The target was the bacterial FAD assembly factor SdhE.

Target sequence: MESLSTFKKRLLYQSQHRGMREMDFLLGAFGERIQRMPRSELKEFEFLLSFSDQTLYSLFFDEGPLPEGVSKSLVKEVLTFKKM

Starting nanobody, numbered sequentially along the chain: EVQLLESGGGLVQPGGSLRLSCAASGRTDGIFVMGWFRQAPGKGREFVATIRWSDGSTYYGDSVKGRFTISRDNSKNTAYLQMNSLRAEDTAVYYCAALKLRPSVYLGVRVSIYWGQGTQVTVSS

Backbone model:
């Protein structure tokens, strides 16, 4: 099992390096919140990051549906930068 | 709609400093994050820095942390990027961006993103 510190660093890196500037900006901006997340929420965030940029762009910017298994409360937190 | 007016780019020697500005105008209600992205020739786009509008909290990309400082002036709807100890690898077009909350039918909220036209920063001896 990854250490919590290593897990947070990996997810921060992945958030900043997706290759689509809109995703990198939104998810990278969320990075300060990642520092404060417990492991269970980090696992939810990791799952979210596993989706394609096309799917996530539709979700965050374009009325796309919530993908199966993705936490609705996490998505709203990313969109508002506020814990629900 | 939101317009972003960027300024402050230019040519500077290594070790020098520049300050970029990004002023938001138009329908700025709901802007909750501003920041910068950069793109060098022949390289991918790189996250630089963000500032959250509500509380001023900041986040930086690894390559600029400790050298760049992002700040804001909410009364002017303007973000600033102070770039110190500049290096040749900082040469890029710097794009300001803003995230604005908007209503959405599906989840109740969505994000719109707005980009500036970019400003060239060149670090050369």
């Amino acid at each position: 099992m990854e250490s919590l510190s290593t897990f947070k660093k990996r997810l921060l890196y992945q958030s900043q390096h997706r290759g689509m500037r809109e995703m990198d900006f939104l998810l990278g901006a969320f990075g300060e919140r990642i520092q404060r997340m417990p492991r269970s929420e980090l696992k939810e965030f990791e799952f979210l990051l596993s989706f394609s940029d096309q799917t996530l762009y539709s979700l965050f910017f374009d009325e796309g549906p919530l993908p199966e298994g993705v936490s609705k409360s996490l998505v709203k937190e990313v969109l508002t930068f506020k814990k629900m | 709609e939101v317009q972003l007016l960027e300024s402050g780019g230019g040519l500077v020697q290594p070790g020098g400093s520049l300050r970029l500005s990004c002023a938001a105008s138009g329908r700025t209600d709901g802007i909750f994050v501003m920041g910068w992205f950069r793109q060098a020739p022949g390289k991918g786009r790189e996250f630089v820095a963000t500032i959250r509008w509500s509380d001023g909290s900041t986040y930086y990309g690894d390559s600029v942390k400790g050298r760049f400082t992002i700040s804001r002036d909410n009364s002017k709807n303007t973000a600033y990027l102070q770039m110190n100890s500049l290096r040749a690898e900082d040469t890029a077009v710097y794009y300001c961006a803003a995230l604005k909350l908007r209503p959405s039918v599906y989840l109740g909220v969505r994000v719109s993103i707005y980009w500036g036209q970019g400003t060239q920063v060149t670090v050369s001896s």

All structures and outcomes below are computed predictions, and none was measured in the laboratory.

## Mutant 1: Gly35Val

The binder's Gly35, in CDR1, grazed target Phe25. The Gly35Val mutant was predicted to bind far less tightly than the starting design. No reliable pose emerged, suggesting little room for a branched side chain here.

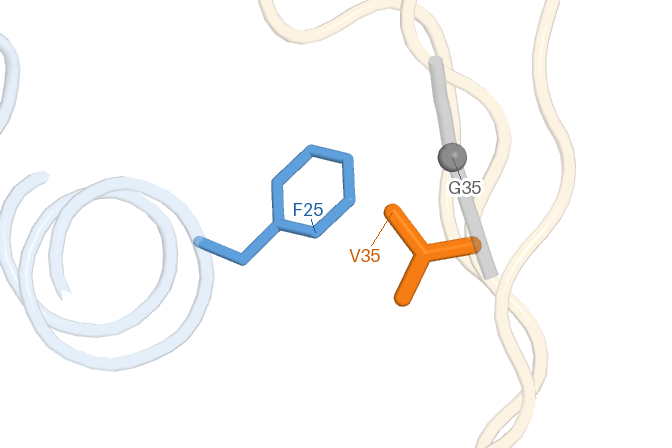
Gly35Val beside target Phe25, with the old side chain gray, the new one orange and target residues blue. Dashes in these pictures mark polar contacts in a single prediction; a bond that most other predictions lack is treated as absent in the text.

## Mutant 2: Leu107Tyr

Leu107, in CDR3, rested against target Lys72. With tyrosine there, binding was likely to be poorer. The ring reached target Leu59, Leu66 and Leu79 as well as Lys72, so the contacts did not explain the decline.

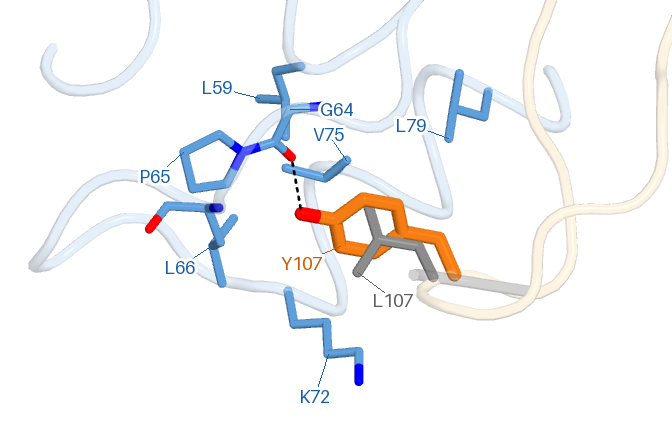
Leu107Tyr with target Leu59, Leu66, Lys72 and Leu79.

## Mutant 3: Val33Trp

Val33, in CDR1, lay against target Phe25 and Phe81. For Val33Trp, the model expected binding to fall. The complex could not be placed with confidence, perhaps because the indole was too large for the space by these rings.

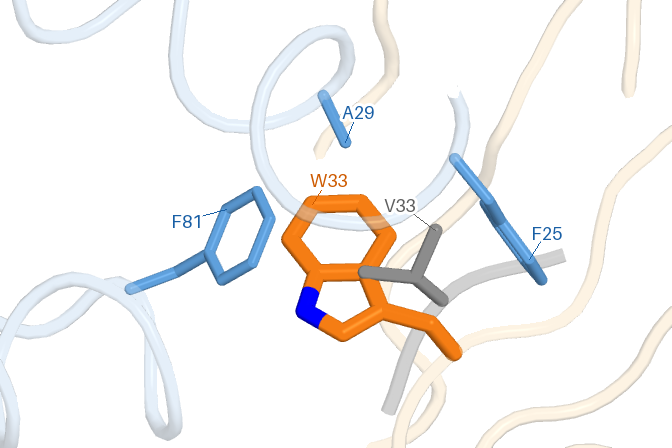
Val33Trp with target Phe25, Ala29 and Phe81.

## Mutant 4: Tyr59Arg, Ala97Leu, Val109Pro

Tyr59, in CDR2, touched target Leu12 and Gly31 and hydrogen-bonded to Gln16. In CDR3, Ala97 met target Phe25 and Val109 met Leu79. The mutant was predicted to bind much less tightly than the working design, still the starting sequence. Its pose was uncertain, and the effects of added charge, extra bulk and a constrained backbone could not be separated.

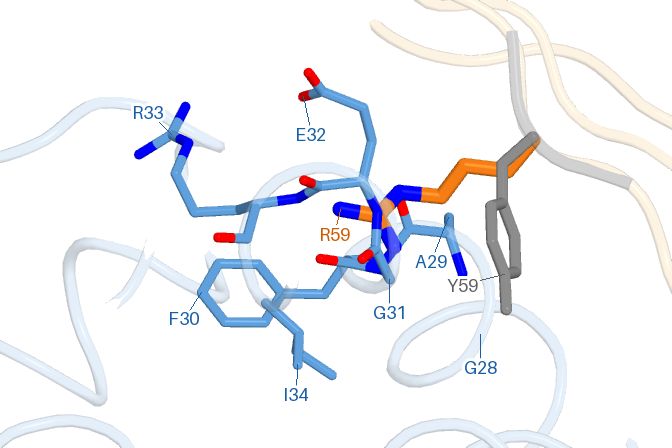
Tyr59Arg near target Gly31 and Glu32, with the mutant laid onto the earlier design's pose.

## Mutant 5: Thr50Met

Thr50, in CDR2, contacted target Phe25 and Ala29. With methionine, weaker binding was expected. Both contacts persisted, but binder Phe47 lost target Gln16 and Gly28, and binder Tyr59 lost Leu12. The longer side chain may have displaced its neighbours.

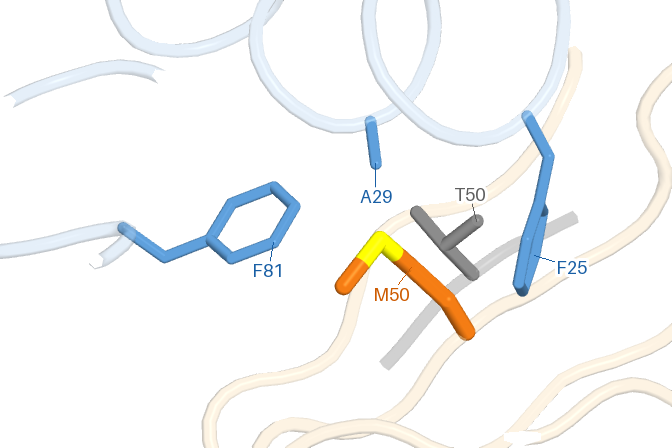
Thr50Met with target Phe25, Ala29 and Phe81.

## Mutant 6: Arg52Asn

Arg52, in CDR2, formed a salt bridge with target Glu32 and leaned on Phe81, but also lay near the target's Arg33. For Arg52Asn, the model expected binding to rise sharply, and this mutant became the working design. Asn52 only brushed Phe81, while binder Phe32 gained target Thr80. Relief of repulsion from Arg33 plausibly outweighed the lost salt bridge.

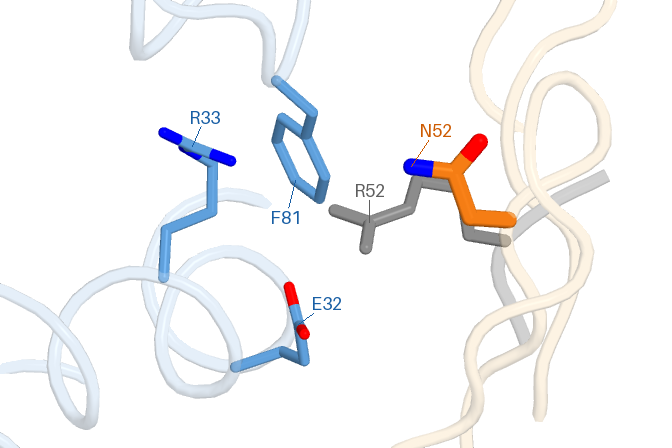
Arg52Asn with target Glu32, Arg33 and Phe81.

## Mutant 7: Arg102Ser, Tyr106Glu, Arg110Lys

In CDR3, Arg102 hydrogen-bonded to the backbone of target Phe61, Tyr106 lay on Pro65, and Arg110 formed a salt bridge with Glu63. The mutant was predicted to bind far less tightly than the working design. Lys110 kept the bridge, Ser102 had no stable contact, and Glu106 skimmed target Glu63 and Lys72. The lost hydrogen bond or the new acid near Glu63 may have contributed.

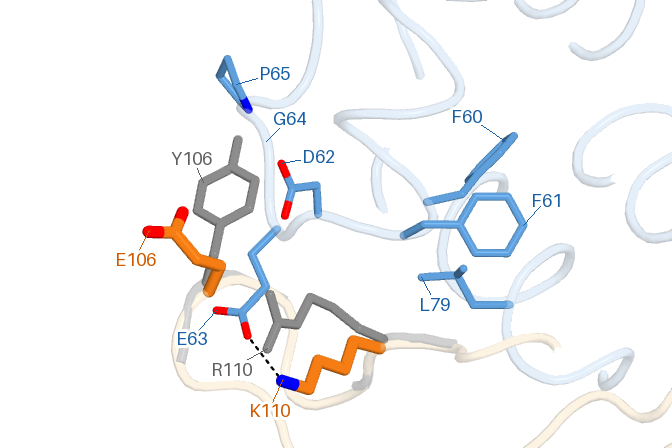
Arg110Lys and Tyr106Glu near target Phe61, Glu63 and Pro65.

## Mutant 8: Leu107Lys

Leu107 still rested on target Lys72. With lysine substituted, binding was likely to be poorer. Lys107 hydrogen-bonded to the backbones of target Leu59 and Gly64 and touched Leu79, while binder Arg110 lost its packing against Glu63. As with tyrosine, extra contacts brought no benefit, possibly because this partly nonpolar site suited leucine better.

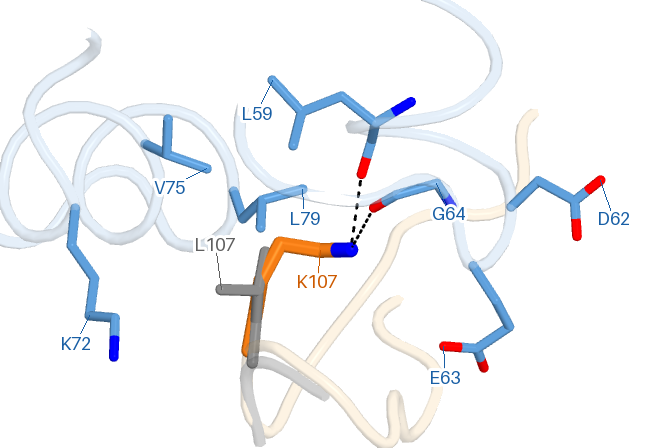
Leu107Lys with target Leu59, Gly64, Lys72 and Leu79.

## Mutant 9: Phe32Leu, Tyr59Asp, Leu107Asn

Phe32, in CDR1, covered target Leu79, Thr80 and Phe81, while Tyr59 touched Gly31 and Glu32, and Leu107 touched Lys72. The model expected binding to fall for this combination. Leu32 retained only Phe81, and Asn107 had no lasting contact. Asp59 hydrogen-bonded to the backbones of Gly31 and Glu32 but brought a negative charge near the latter. Both lost packing and repulsion were plausible causes.

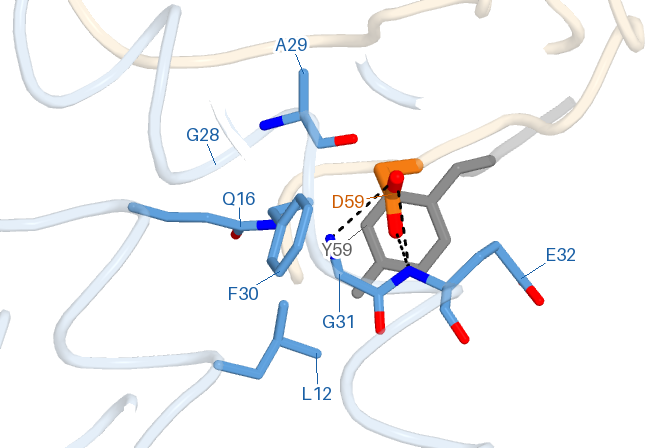
Tyr59Asp with target Gln16, Gly31 and Glu32.

## Mutant 10: Gly35Tyr

Gly35 made only glancing contact with target Phe25. The Gly35Tyr mutant was predicted to bind much less tightly than the working design. Like valine, tyrosine gave no dependable pose, strengthening the inference that this position lacked room for a sizeable side chain.

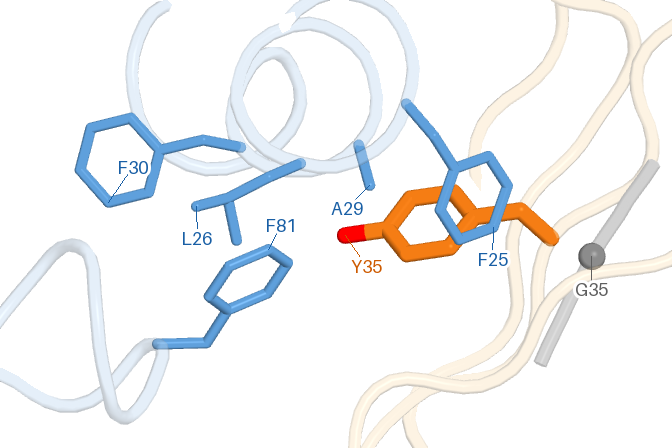
Gly35Tyr near target Phe25, Leu26 and Ala29, with the mutant laid onto the earlier design's pose.

## Mutant 11: Val111Ala

Val111, in CDR3, shared a backbone-to-backbone hydrogen bond with target Phe60 and nestled against Phe61 and Leu79. With alanine, weaker binding was expected. The hydrogen bond and Phe61 contact survived, but Leu79 was lost, and binder Phe32 and Leu101 left target Thr80. Valine's methyl groups probably filled space that alanine could not.

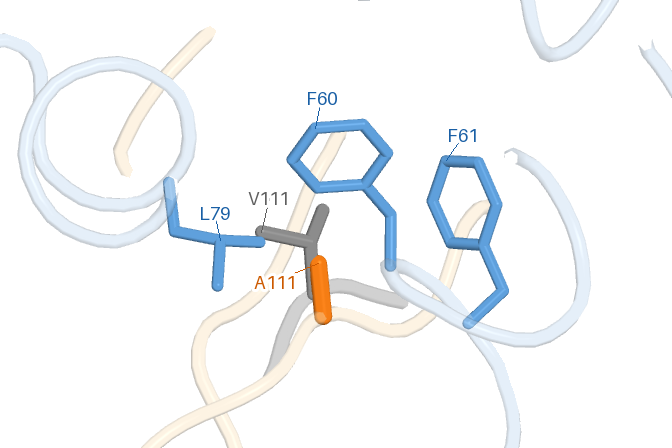
Val111Ala with target Phe60, Phe61 and Leu79.

## Mutant 12: Arg110Lys

Arg110 lay against target Glu63 and formed a salt bridge with it. For Arg110Lys alone, the model expected binding to hold, and the working design kept arginine. Lysine preserved both interactions, so either cation appeared adequate. The decline in mutant 7 therefore probably involved its other edits.

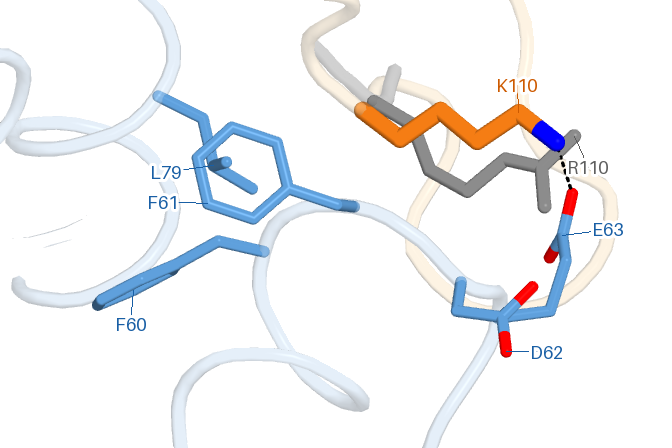
Arg110Lys with target Phe61, Asp62 and Glu63.

## Mutant 13: Leu99Glu

Leu99, in CDR3, sat against target Phe25 and Leu26. The Leu99Glu mutant was predicted to bind far less tightly than the working design. Glu99 kept only Phe25, and binder Phe32 shifted from target Leu79, Thr80 and Phe81 to Lys83. Burying a carboxylate in this hydrophobic patch was probably costly.

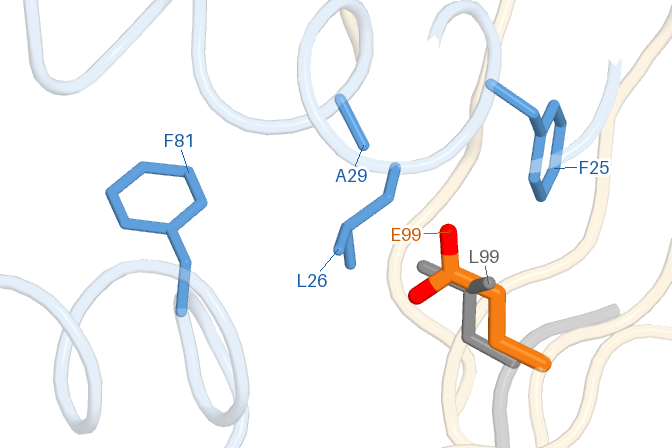
Leu99Glu with target Phe25, Leu26 and Phe81.

## Mutant 14: Val105Thr, Tyr106Thr, Ile113Val

In CDR3, Val105 grazed target Glu63, Tyr106 lay on Pro65, and Ile113 contacted Glu22, Phe25 and Phe61. With these edits, binding was likely to be better, and all three entered the working design. Thr105 hydrogen-bonded to Glu63 through both backbone and side chain. Thr106 only skimmed Glu63 and Gly64, and Val113 kept Glu22 and Phe61 but lost Phe25. The new hydrogen bonds offered a plausible explanation, although no edit was isolated.

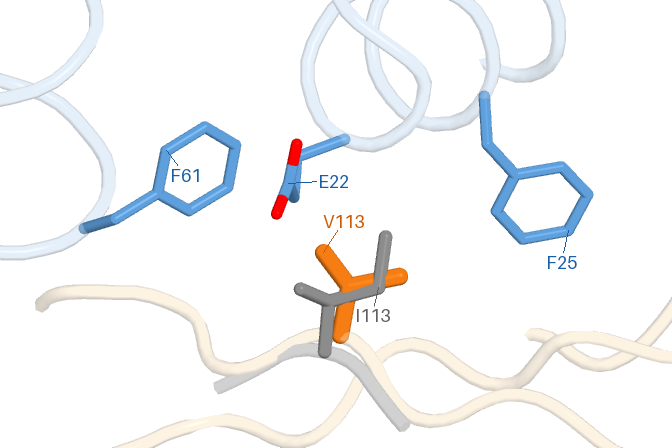
Ile113Val with target Glu22, Phe25 and Phe61.

## Mutant 15: Val33Arg

Val33 now touched target Phe81. For Val33Arg, the model expected binding to fall steeply. Arg33 of the binder reached target Phe25 and hydrogen-bonded to the backbones of Leu26 and Phe81, but binder Phe32 lost Leu79, Thr80 and Phe81. Together with the tryptophan result, this suggested that large side chains fitted poorly here.

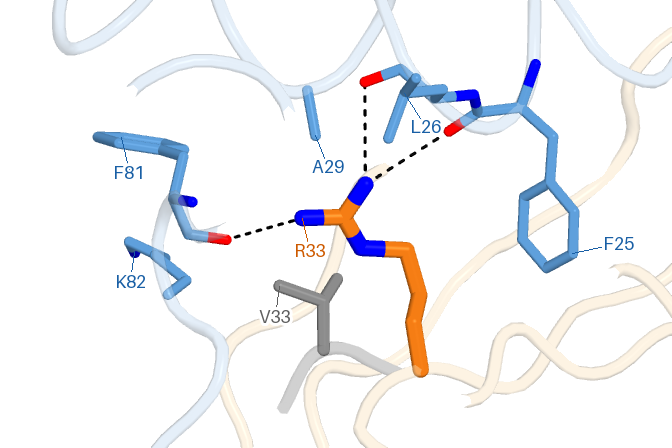
Val33Arg with target Phe25, Leu26 and Phe81.

## Mutant 16: Phe32Leu, Ser54Ala, Arg110Tyr

Phe32 spanned target Leu79, Thr80 and Phe81, and Ser54, in CDR2, brushed Lys82. Arg110 bonded to the target's Phe61 backbone and paired with Glu63. The mutant was predicted to bind much less tightly than the working design. Leu32 again kept only Phe81, Ala54 made no stable contact, and Tyr110 touched Phe61 and Glu63 without either polar bond. Binder Arg45 also lost its salt bridge to target Asp24. These losses probably mattered, but their shares were unresolved.

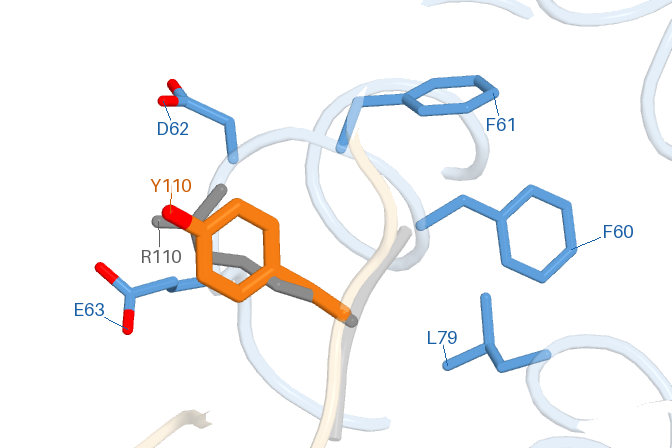
Arg110Tyr with target Phe61, Asp62 and Glu63.

## Mutant 17: Leu101Ser

Leu101, in CDR3, rested on target Thr80. With serine, better binding was expected, and the edit joined the working design. Ser101 merely grazed target Leu79, and binder Leu99 lost Phe81, so the contacts did not account for the gain.

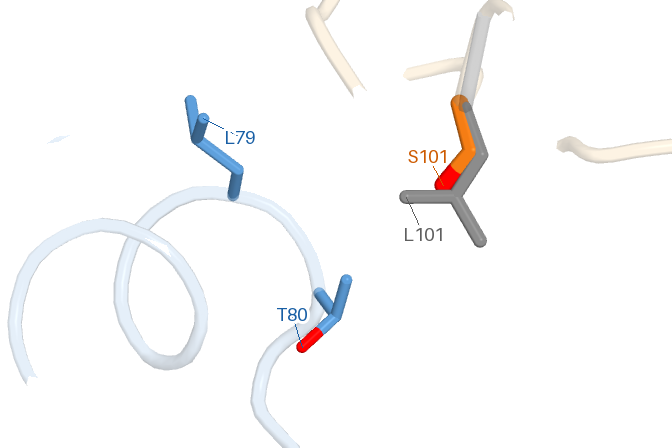
Leu101Ser with target Leu79 and Thr80.

## Mutant 18: Asn52Pro, Ser57Pro, Ser104Ala

In CDR2, Asn52 hydrogen-bonded to target Glu32, which Ser57 lightly touched. Ser104, in CDR3, hydrogen-bonded to target Glu63. The model expected binding to fall sharply with these edits. Pro52 had no lasting contact, while Pro57 and Ala104 met Glu32 and Glu63, respectively, without hydrogen bonds. Losing donors to both glutamates may have been costly, and the prolines may have distorted CDR2.

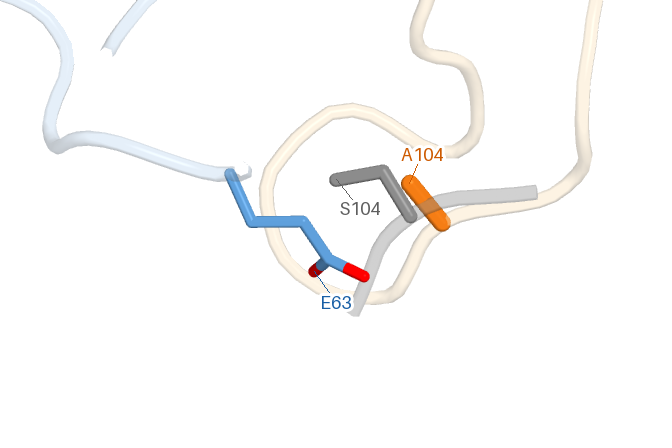
Ser104Ala with target Glu63.

## What the predictions favored

The best design was mutant 17, carrying Arg52Asn, Leu101Ser, Val105Thr, Tyr106Thr and Ile113Val. It had a confidently modelled interface and was predicted to bind far more tightly than the starting nanobody.

Final sequence: EVQLLESGGGLVQPGGSLRLSCAASGRTDGIFVMGWFRQAPGKGREFVATINWSDGSTYYGDSVKGRFTISRDNSKNTAYLQMNSLRAEDTAVYYCAALKSRPSTTLGVRVSVYWGQGTQVTVSS

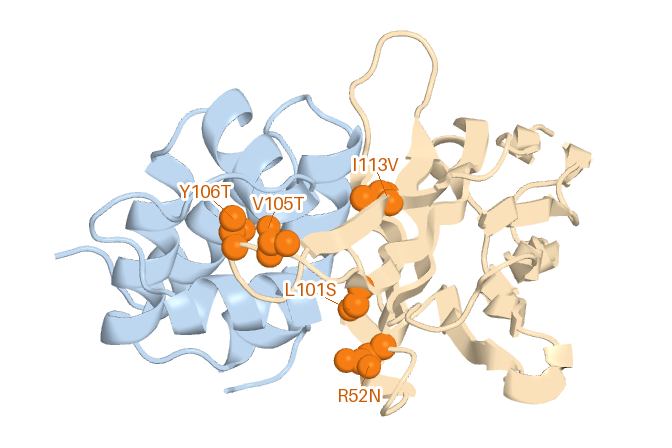
The final complex, with the target pale blue, the binder pale orange and side chains that differ from the start as orange spheres.

The predictions favored closely fitted nonpolar side chains over the target's Phe25, Leu26, Phe61, Leu79 and Phe81. On the binder, that meant small or medium residues at Val33, Thr50, Leu99 and Val111, glycine at 35, and probably an aromatic ring at 32, although Phe32 was never edited alone. Leucine at 107, against target Lys72, was preferred to tyrosine or lysine. Framework Arg45, Phe47 and Trp115 also contacted the target but were never varied.

At the target's acidic sites, the predictions favored polar partners. Target Glu63 was met by binder Ser104, Thr105 and a cation at 110, either arginine or lysine. Target Glu32, with Arg33 beside it, was better served by neutral asparagine at binder position 52 than by arginine.

The predictions argued against bulk at binder positions 33, 35 and 50, an acid at 99, shrinking Val111, and placing like charges together. They did not reward added contacts as such: larger residues at 107 touched more of the target and fared worse, whereas serine at 101 touched less and fared better.